Student: The target is Regulator of microtubule dynamics protein 1 from Calicophoron daubneyi, possibly just one domain of it: MEEVIDKFTTLHRAGELEAAYQVISEAILRRNMQDPELYWRYAVCCRDMALTLGRKDKKIYKKFVMEGFKAATEGLQMNPEHPNCNCWYGVFLNYISEMEGIRKRIQSAYQIRDYFQRALLAEPDNFVALHAMGRWCFEVSDVPMYQRLIAKAFFATPPTSSFKEVREFPSKQTTYLENRALNIF

The starting design is this minibinder: MNEYEKMNKKMKELVLLHLLLEDQLDESSQKYFDELKAQGKSSKEVSAEMLKFFVEFAEEAKKQLEELANS

A model of the two together, with the target as the first chain:
């Protein structure tokens, strides 16, 4: 098992995302290695495949999101207190809620945060969980006015962030941001 | 430009600002985390400082987005 994790880590760090996916999926699916350390890494691979191969194809995106959610679920069931199993389960709950629409995303917001908090309880400086909390805080506090009004008419009031103090912001390239905006619409 | 076209332009501007703020959050989070670790902060101190950072960032971002929406 340690050999599989080392091979995955090397490939993933090098940006060989498909090779990393094959290493983990083979270990779990063909070699029947059922360990939470493999399952949350499997979820990581599925996120990577969804965000690359699924960028222009909603069917491929959904396939990898559902596969990753299943992997994260298995890891969490095997070790409910594992920091990365909780974190990646929360990440995939977020992806699923996004596919189901703004109403479901708002309804799931506190559940998703709770999994990130469980991850941080187990490992306080887990950067993936901290970053996920930061994104959660930003997105919940920043629900556009018109979306909040629609949500208020049909859902519970959106949750608000309770986190404190921040640092100054760096600048970014405008052309890059414009290309990202076109991908959203 | 009619009112419908002005509204669509404003929405695109809000999306662009939102994406800029997301990228700033991602970059600042990594930088601040690395600084705290380099200072030898404990795991709990890192967590507390990062969570404080996230709250302030979210409040400033909300202020900027609301200001743009109302301009």
């Amino acid at each position: 098992m340690e050999e599989v994790i080392d091979k995955f880590t090397t490939l993933h760090r090098a940006g060989e995302l498909e090779a990393a996916y094959q290493v983990i999926s083979e270990a779990i699916l063909r070699r029947n290695m059922q360990d939470p350390e493999l399952y949350w890494r499997y979820a990581v691979c599925c996120r990577d495949m969804a965000l690359t191969l699924g960028r222009k194809d909603k069917k491929i995106y959904k396939k990898f999101v559902m596969e990753g959610f299943k992997a994260a679920t298995e890891g969490l069931q095997m070790n409910p207190e594992h920091p990365n199993c909780n974190c990646w389960y929360g990440v995939f709950l977020n992806y699923i809620s996004e596919m189901e629409g703004i109403r479901k995303r708002i309804q799931s917001a506190y559940q998703i945060r709770d999994y990130f908090q469980r991850a941080l309880l187990a490992e306080p400086d887990n950067f993936v969980a901290l970053h996920a909390m930061g994104r959660w805080c930003f997105e919940v506090s920043d629900v556009p006015m018109y979306q909040r009004l629609i949500a208020k008419a049909f859902f519970a009031t959106p949750p608000t962030s309770s986190f404190k103090e921040v640092r100054e912001f760096p600048s970014k390239q405008t052309t890059y941001l414009e290309n990202r905006a076109l991908n959203i619409f | 430009m009619n009112e419908y076209e002005k509204m669509n332009k404003k929405m695109k501007e809000l999306v662009l600002l939102h994406l800029l703020l997301e990228d700033q959050l991602d970059e600042s989070s990594q930088k601040y985390f690395d600084e705290l670790k380099a200072q030898g902060k404990s795991s709990k101190e890192v967590s507390a400082e990062m969570l404080k950072f996230f709250v302030e960032f979210a409040e400033e971002a909300k202020k900027q987005l609301e200001e743009l929406a109302n301009s």

How does it sit?

Tutor: Two binder helices lie across a mostly helical surface. Their nonpolar side chains cover the target's Phe127, Leu130 and Phe138, while polar ones meet its Asp125, Arg135 and Asp142. All structures and binding effects here are computed predictions, not experimental findings. We compare each trial with the template, the best design so far.

Student: Binder Ser29 only grazes target Phe127 and His131. What's the predicted outcome of methionine in its place?

Tutor: A reduction in binding. Methionine rests against both rings, but the pose shifts, so the added contact may come at the expense of fit elsewhere.

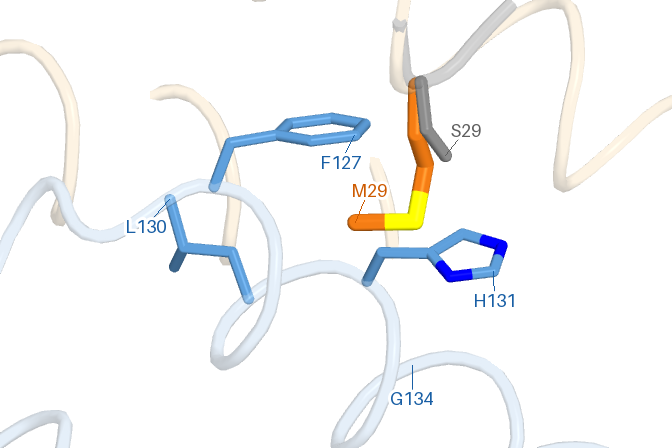
Methionine (orange) in place of binder Ser29 (gray), with target Phe127, Leu130, His131 and Gly134 (blue). Only one of the repeated predictions is pictured each time, with dashes for its possible hydrogen bonds; the text follows the consensus of the predictions, so the two can differ.

Student: Binder His18 lies against target Phe138 and hydrogen-bonds to Asp142. If we put tryptophan there, do we lose affinity?

Tutor: Yes, predicted affinity falls steeply, and no reliable pose emerges. The larger ring probably cannot fit while preserving that hydrogen bond.

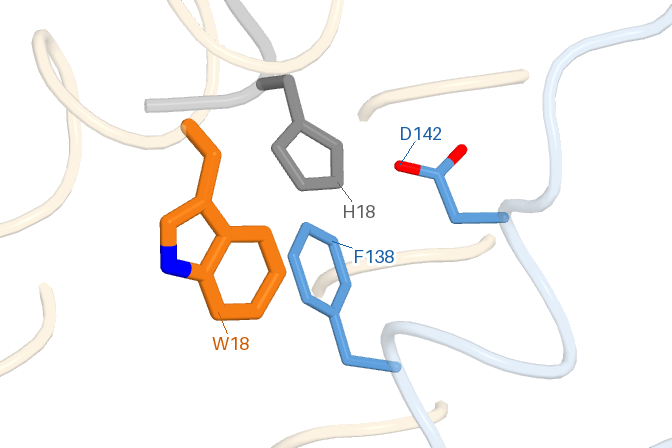
Tryptophan in place of binder His18, overlaid on the earlier pose, with target Phe138 and Asp142.

Student: How does isoleucine look in place of binder Leu51, which rests on target Leu130?

Tutor: Poor; modelled binding deteriorates. The pose moves and isoleucine hardly reaches Leu130. Branching nearer the backbone seems to put its bulk in the wrong place.

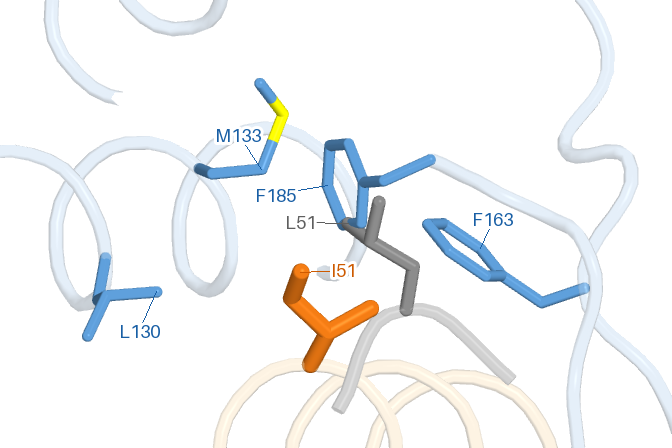
Isoleucine in place of binder Leu51, with target Leu130, Met133, Phe163 and Phe185.

Student: Binder Leu20 contacts target Leu177, and binder Leu25 contacts target Arg135 and Phe138. Is a variant with lysine in place of both expected to bind worse?

Tutor: Yes, far worse, with no dependable pose. Both edits put charge into nonpolar contacts, and Lys25 might also repel target Arg135, but their effects can't be separated.

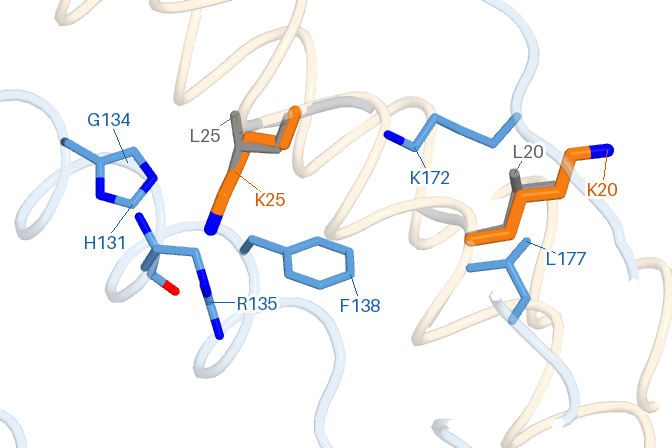
Lysines in place of binder Leu20 and Leu25, overlaid on the earlier pose, with target Arg135, Phe138 and Leu177.

Student: Binder Leu21 sits on target Phe138, while binder Glu56 brushes target Val166 and Arg167. What's the outcome of glutamate in place of Leu21 and lysine in place of Glu56?

Tutor: A large reduction in predicted binding, and the placement becomes uncertain. Burying a carboxylate against Phe138 could be costly, as could bringing lysine near Arg167. Either may be responsible.

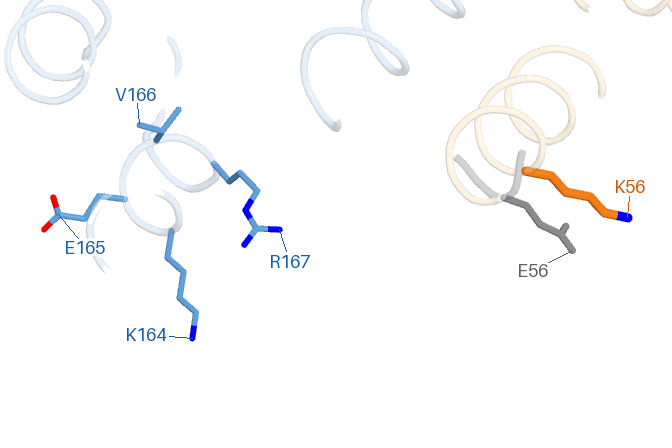
Lysine in place of binder Glu56, with target Lys164, Glu165, Val166 and Arg167.

Student: Binder Gln24 has no lasting target contact, while binder Phe33 nestles against target Asp125, Phe127 and Leu130. If we put tryptophan in place of Gln24 and valine in place of Phe33, do we lose affinity?

Tutor: Yes, computed affinity drops sharply, and no convincing pose remains. Valine is probably too short to fill the ring's space, though the tryptophan may contribute.

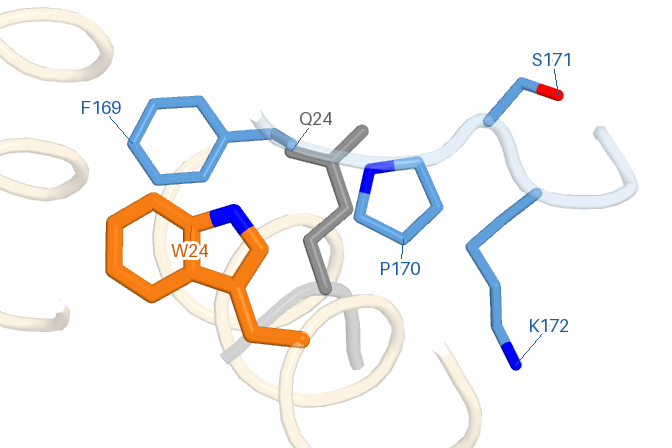
Tryptophan in place of binder Gln24, overlaid on the earlier pose, with target Phe169, Pro170, Ser171 and Lys172.

Student: How does glutamine alone look in place of binder Phe33, against that same patch?

Tutor: Very poor; predicted binding deteriorates greatly, again without a trustworthy pose. This edit isolates position 33, and suggests that a flexible polar amide cannot stand in for a nonpolar ring against target Phe127 and Leu130.

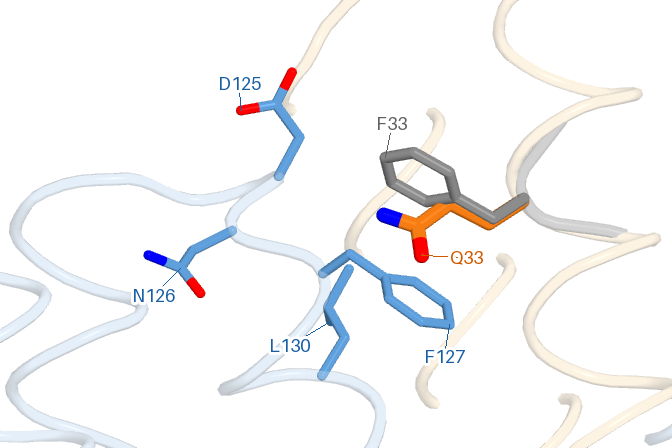
Glutamine in place of binder Phe33, overlaid on the earlier pose, with target Asp125, Phe127 and Leu130.

Student: Binder Glu27 has no stable contact, and binder Val55 skims target Ser162, Phe163, Glu165 and Val166. Will phenylalanine in place of Glu27 and glutamine in place of Val55 weaken binding?

Tutor: Yes, it is predicted to be worse. Neither new side chain holds onto the target. The pose shifts, bringing binder Tyr4 onto target Ala156 and binder Leu14 onto target Leu149, but these contacts don't explain the decline.

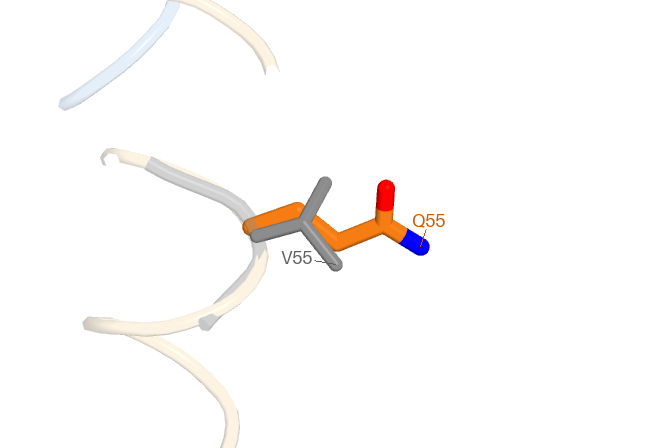
Glutamine in place of binder Val55, with the old binder overlaid on the new pose and no target residue near enough to draw.

Student: Binder Met50 leans on target Leu130. What's the outcome of isoleucine in its place?

Tutor: A large reduction in expected binding, with no credible pose. Both residues are nonpolar, so shape is the likelier cause: methionine's flexible, unbranched chain may settle against Leu130 more comfortably.

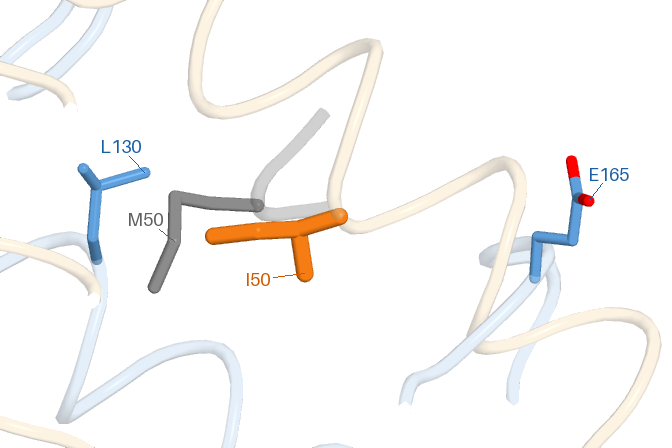
Isoleucine in place of binder Met50, overlaid on the earlier pose, with target Leu130 and Glu165.

Student: Binder Glu22 lies against target Arg135 and Phe138, forming a salt bridge with Arg135 but sitting near the like charge of Glu139. Binder Ser29 still grazes target Phe127 and His131. If we put arginine in place of Glu22 and methionine in place of Ser29, do we lose affinity?

Tutor: No, we gain a great deal in the prediction, and this becomes the template. Arg22 keeps the packing, although it now sits near the like charge of target Arg135, and Met29 rests on target His131. As the pose shifts, binder His18 gains a hydrogen bond to target Glu139, and binder Phe54 reaches target Met133 and Cys137. Binder Asp23 loses its salt bridge to target Arg180, and binder Ser47 its hydrogen bond to the backbone of target Pro124.

Relieving repulsion with Glu139 may help. Met29 alone was unfavorable, which points to Arg22 or the combination, but no trial isolates Arg22.

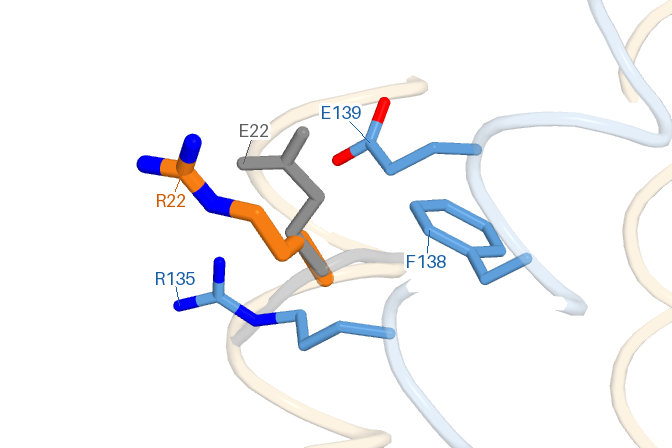
Arginine in place of binder Glu22, with the old binder overlaid on the new pose and target Arg135, Phe138 and Glu139.

Student: Binder Phe33 still meets target Asp125, Phe127 and Leu130, and binder Met50 meets Leu130 too. How do tyrosine in place of Phe33 and isoleucine in place of Met50 look together?

Tutor: Very poor; modelled binding deteriorates markedly. Tyr33 retains Phe127 and Leu130 and hydrogen-bonds to the Asp125 backbone, while Ile50 still meets Leu130. But the pose shifts, and despite a new salt bridge from binder Arg22 to target Glu139, binder Leu51 and Phe54 leave target Met133. Ile50 is suspect from its earlier trial, though tyrosine isn't cleared.

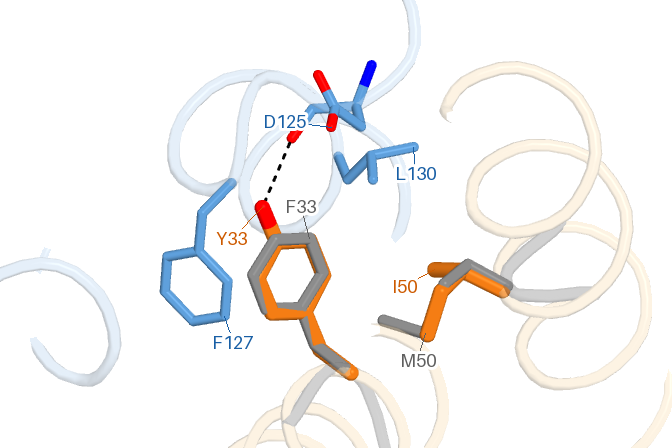
Tyrosine and isoleucine in place of binder Phe33 and Met50, with the old binder overlaid on the new pose and target Asp125, Phe127 and Leu130.

Student: Binder Phe54 covers target Leu130, Met133, Gly134 and Cys137. Is the variant with alanine in its place going to bind worse?

Tutor: No, it is predicted to bind better, and becomes the template. Alanine only brushes Gly134 and Cys137, but binder Asp26 now packs against target His131, binder Leu51 reaches target Leu120, and binder Ser47 regains its hydrogen bond to target Pro124. The ring may have been crowding its neighbors.

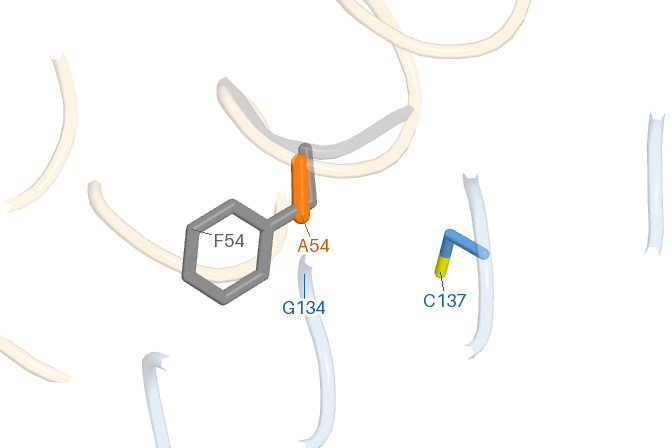
Alanine in place of binder Phe54, with the old binder overlaid on the new pose and target Gly134 and Cys137.

Student: Binder Glu13 has no persistent contact, and binder Leu25 lies on target Arg135 and Phe138. What's the outcome of aspartate in place of Glu13 and isoleucine in place of Leu25?

Tutor: A reduction in computed binding. The pose moves, Asp13 stays unengaged, and Ile25 meets target Gly134 instead. Losing leucine's contacts could explain it, but aspartate is also less favorable in helices.

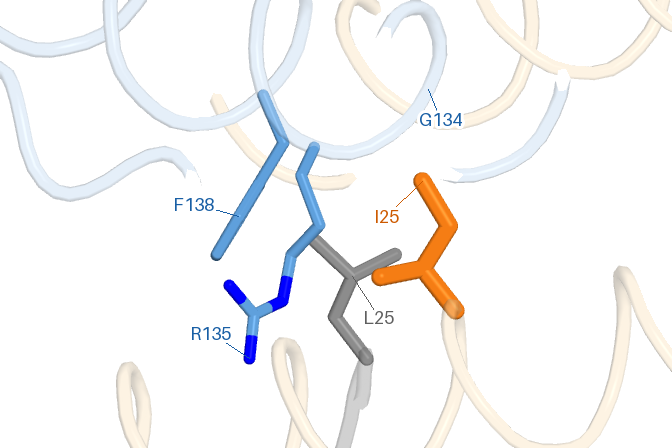
Isoleucine in place of binder Leu25, with target Gly134, Arg135 and Phe138.

Student: Binder Tyr4 rests on target Thr157 and Pro158. If we put methionine there, do we lose affinity?

Tutor: No, predicted affinity is about the same, so the template stays. The pose shifts, methionine finds no regular partner, and binder Val15 leaves target Tyr176. These peripheral contacts apparently contribute little.

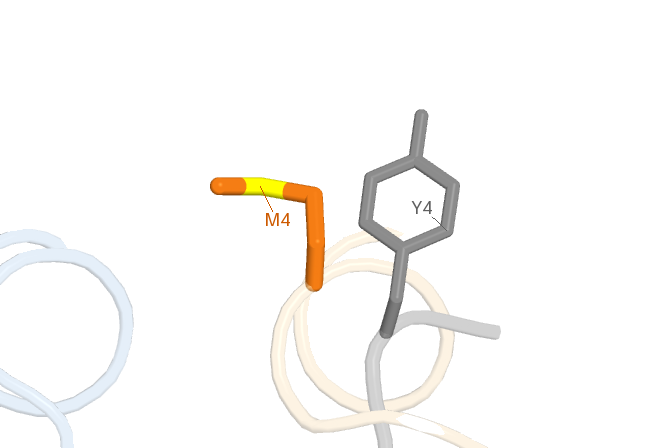
Methionine in place of binder Tyr4, with the old binder overlaid on the new pose and no target residue near enough to draw.

Student: Binder Asp23 now lacks a consistent contact, and binder Met29 lies on target His131 and Gly134. How do glutamine in place of Asp23 and tryptophan in place of Met29 look?

Tutor: Poor; expected binding deteriorates. Gln23 remains unengaged, while Trp29 adds target Phe127 and Leu130. Binder Arg22 gains a salt bridge to target Glu139, and binder Ala54 packs against target Cys137, but binder Asp26 stops packing against His131. The bulky ring may displace it, although neither edit is isolated.

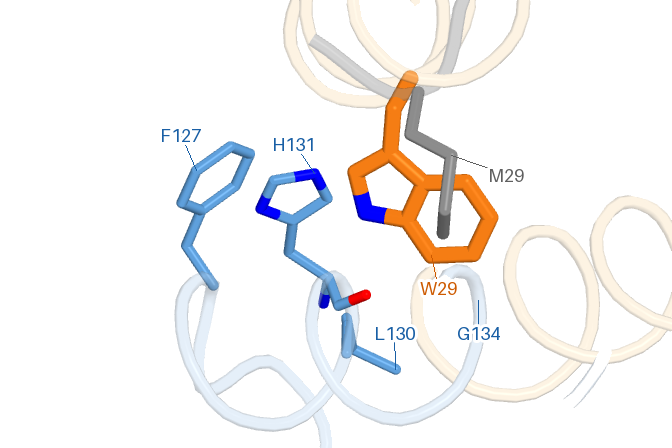
Tryptophan in place of binder Met29, with target Phe127, Leu130, His131 and Gly134.

Student: Which design is best overall?

Tutor: The one carrying Arg22, Met29 and Ala54. It is predicted to bind far better than the start, with a confidently modelled interface: MNEYEKMNKKMKELVLLHLLLRDQLDESMQKYFDELKAQGKSSKEVSAEMLKFAVEFAEEAKKQLEELANS

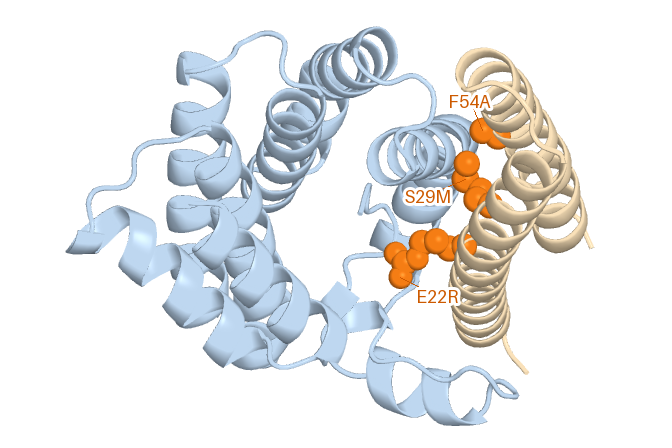
The final complex, with the target pale blue, the binder pale orange and side chains that differ from the start as orange spheres.

Student: So what does this target want from a binder?

Tutor: The predictions favor close-fitting cover for two patches. At target Phe127 and Leu130, they favor the binder's aromatic Phe33, flexible Met50 and nonpolar Leu51. Around target Phe138, they favor His18, which also hydrogen-bonds to target Glu139 and Asp142, and probably Leu21 and Leu25, which were only changed in paired edits. They prefer a small residue at binder position 54, facing target Gly134 and Cys137, and Arg22 together with Met29. The best design also retains salt bridges from binder Asp26 to target Arg135 and binder Lys37 to target Asp125, though these go untested.

The predictions discourage tryptophan at binder position 18, glutamine at 33 and isoleucine at 50 or 51. Less certainly, they discourage charge in place of the contacting leucines, and extra bulk at 29.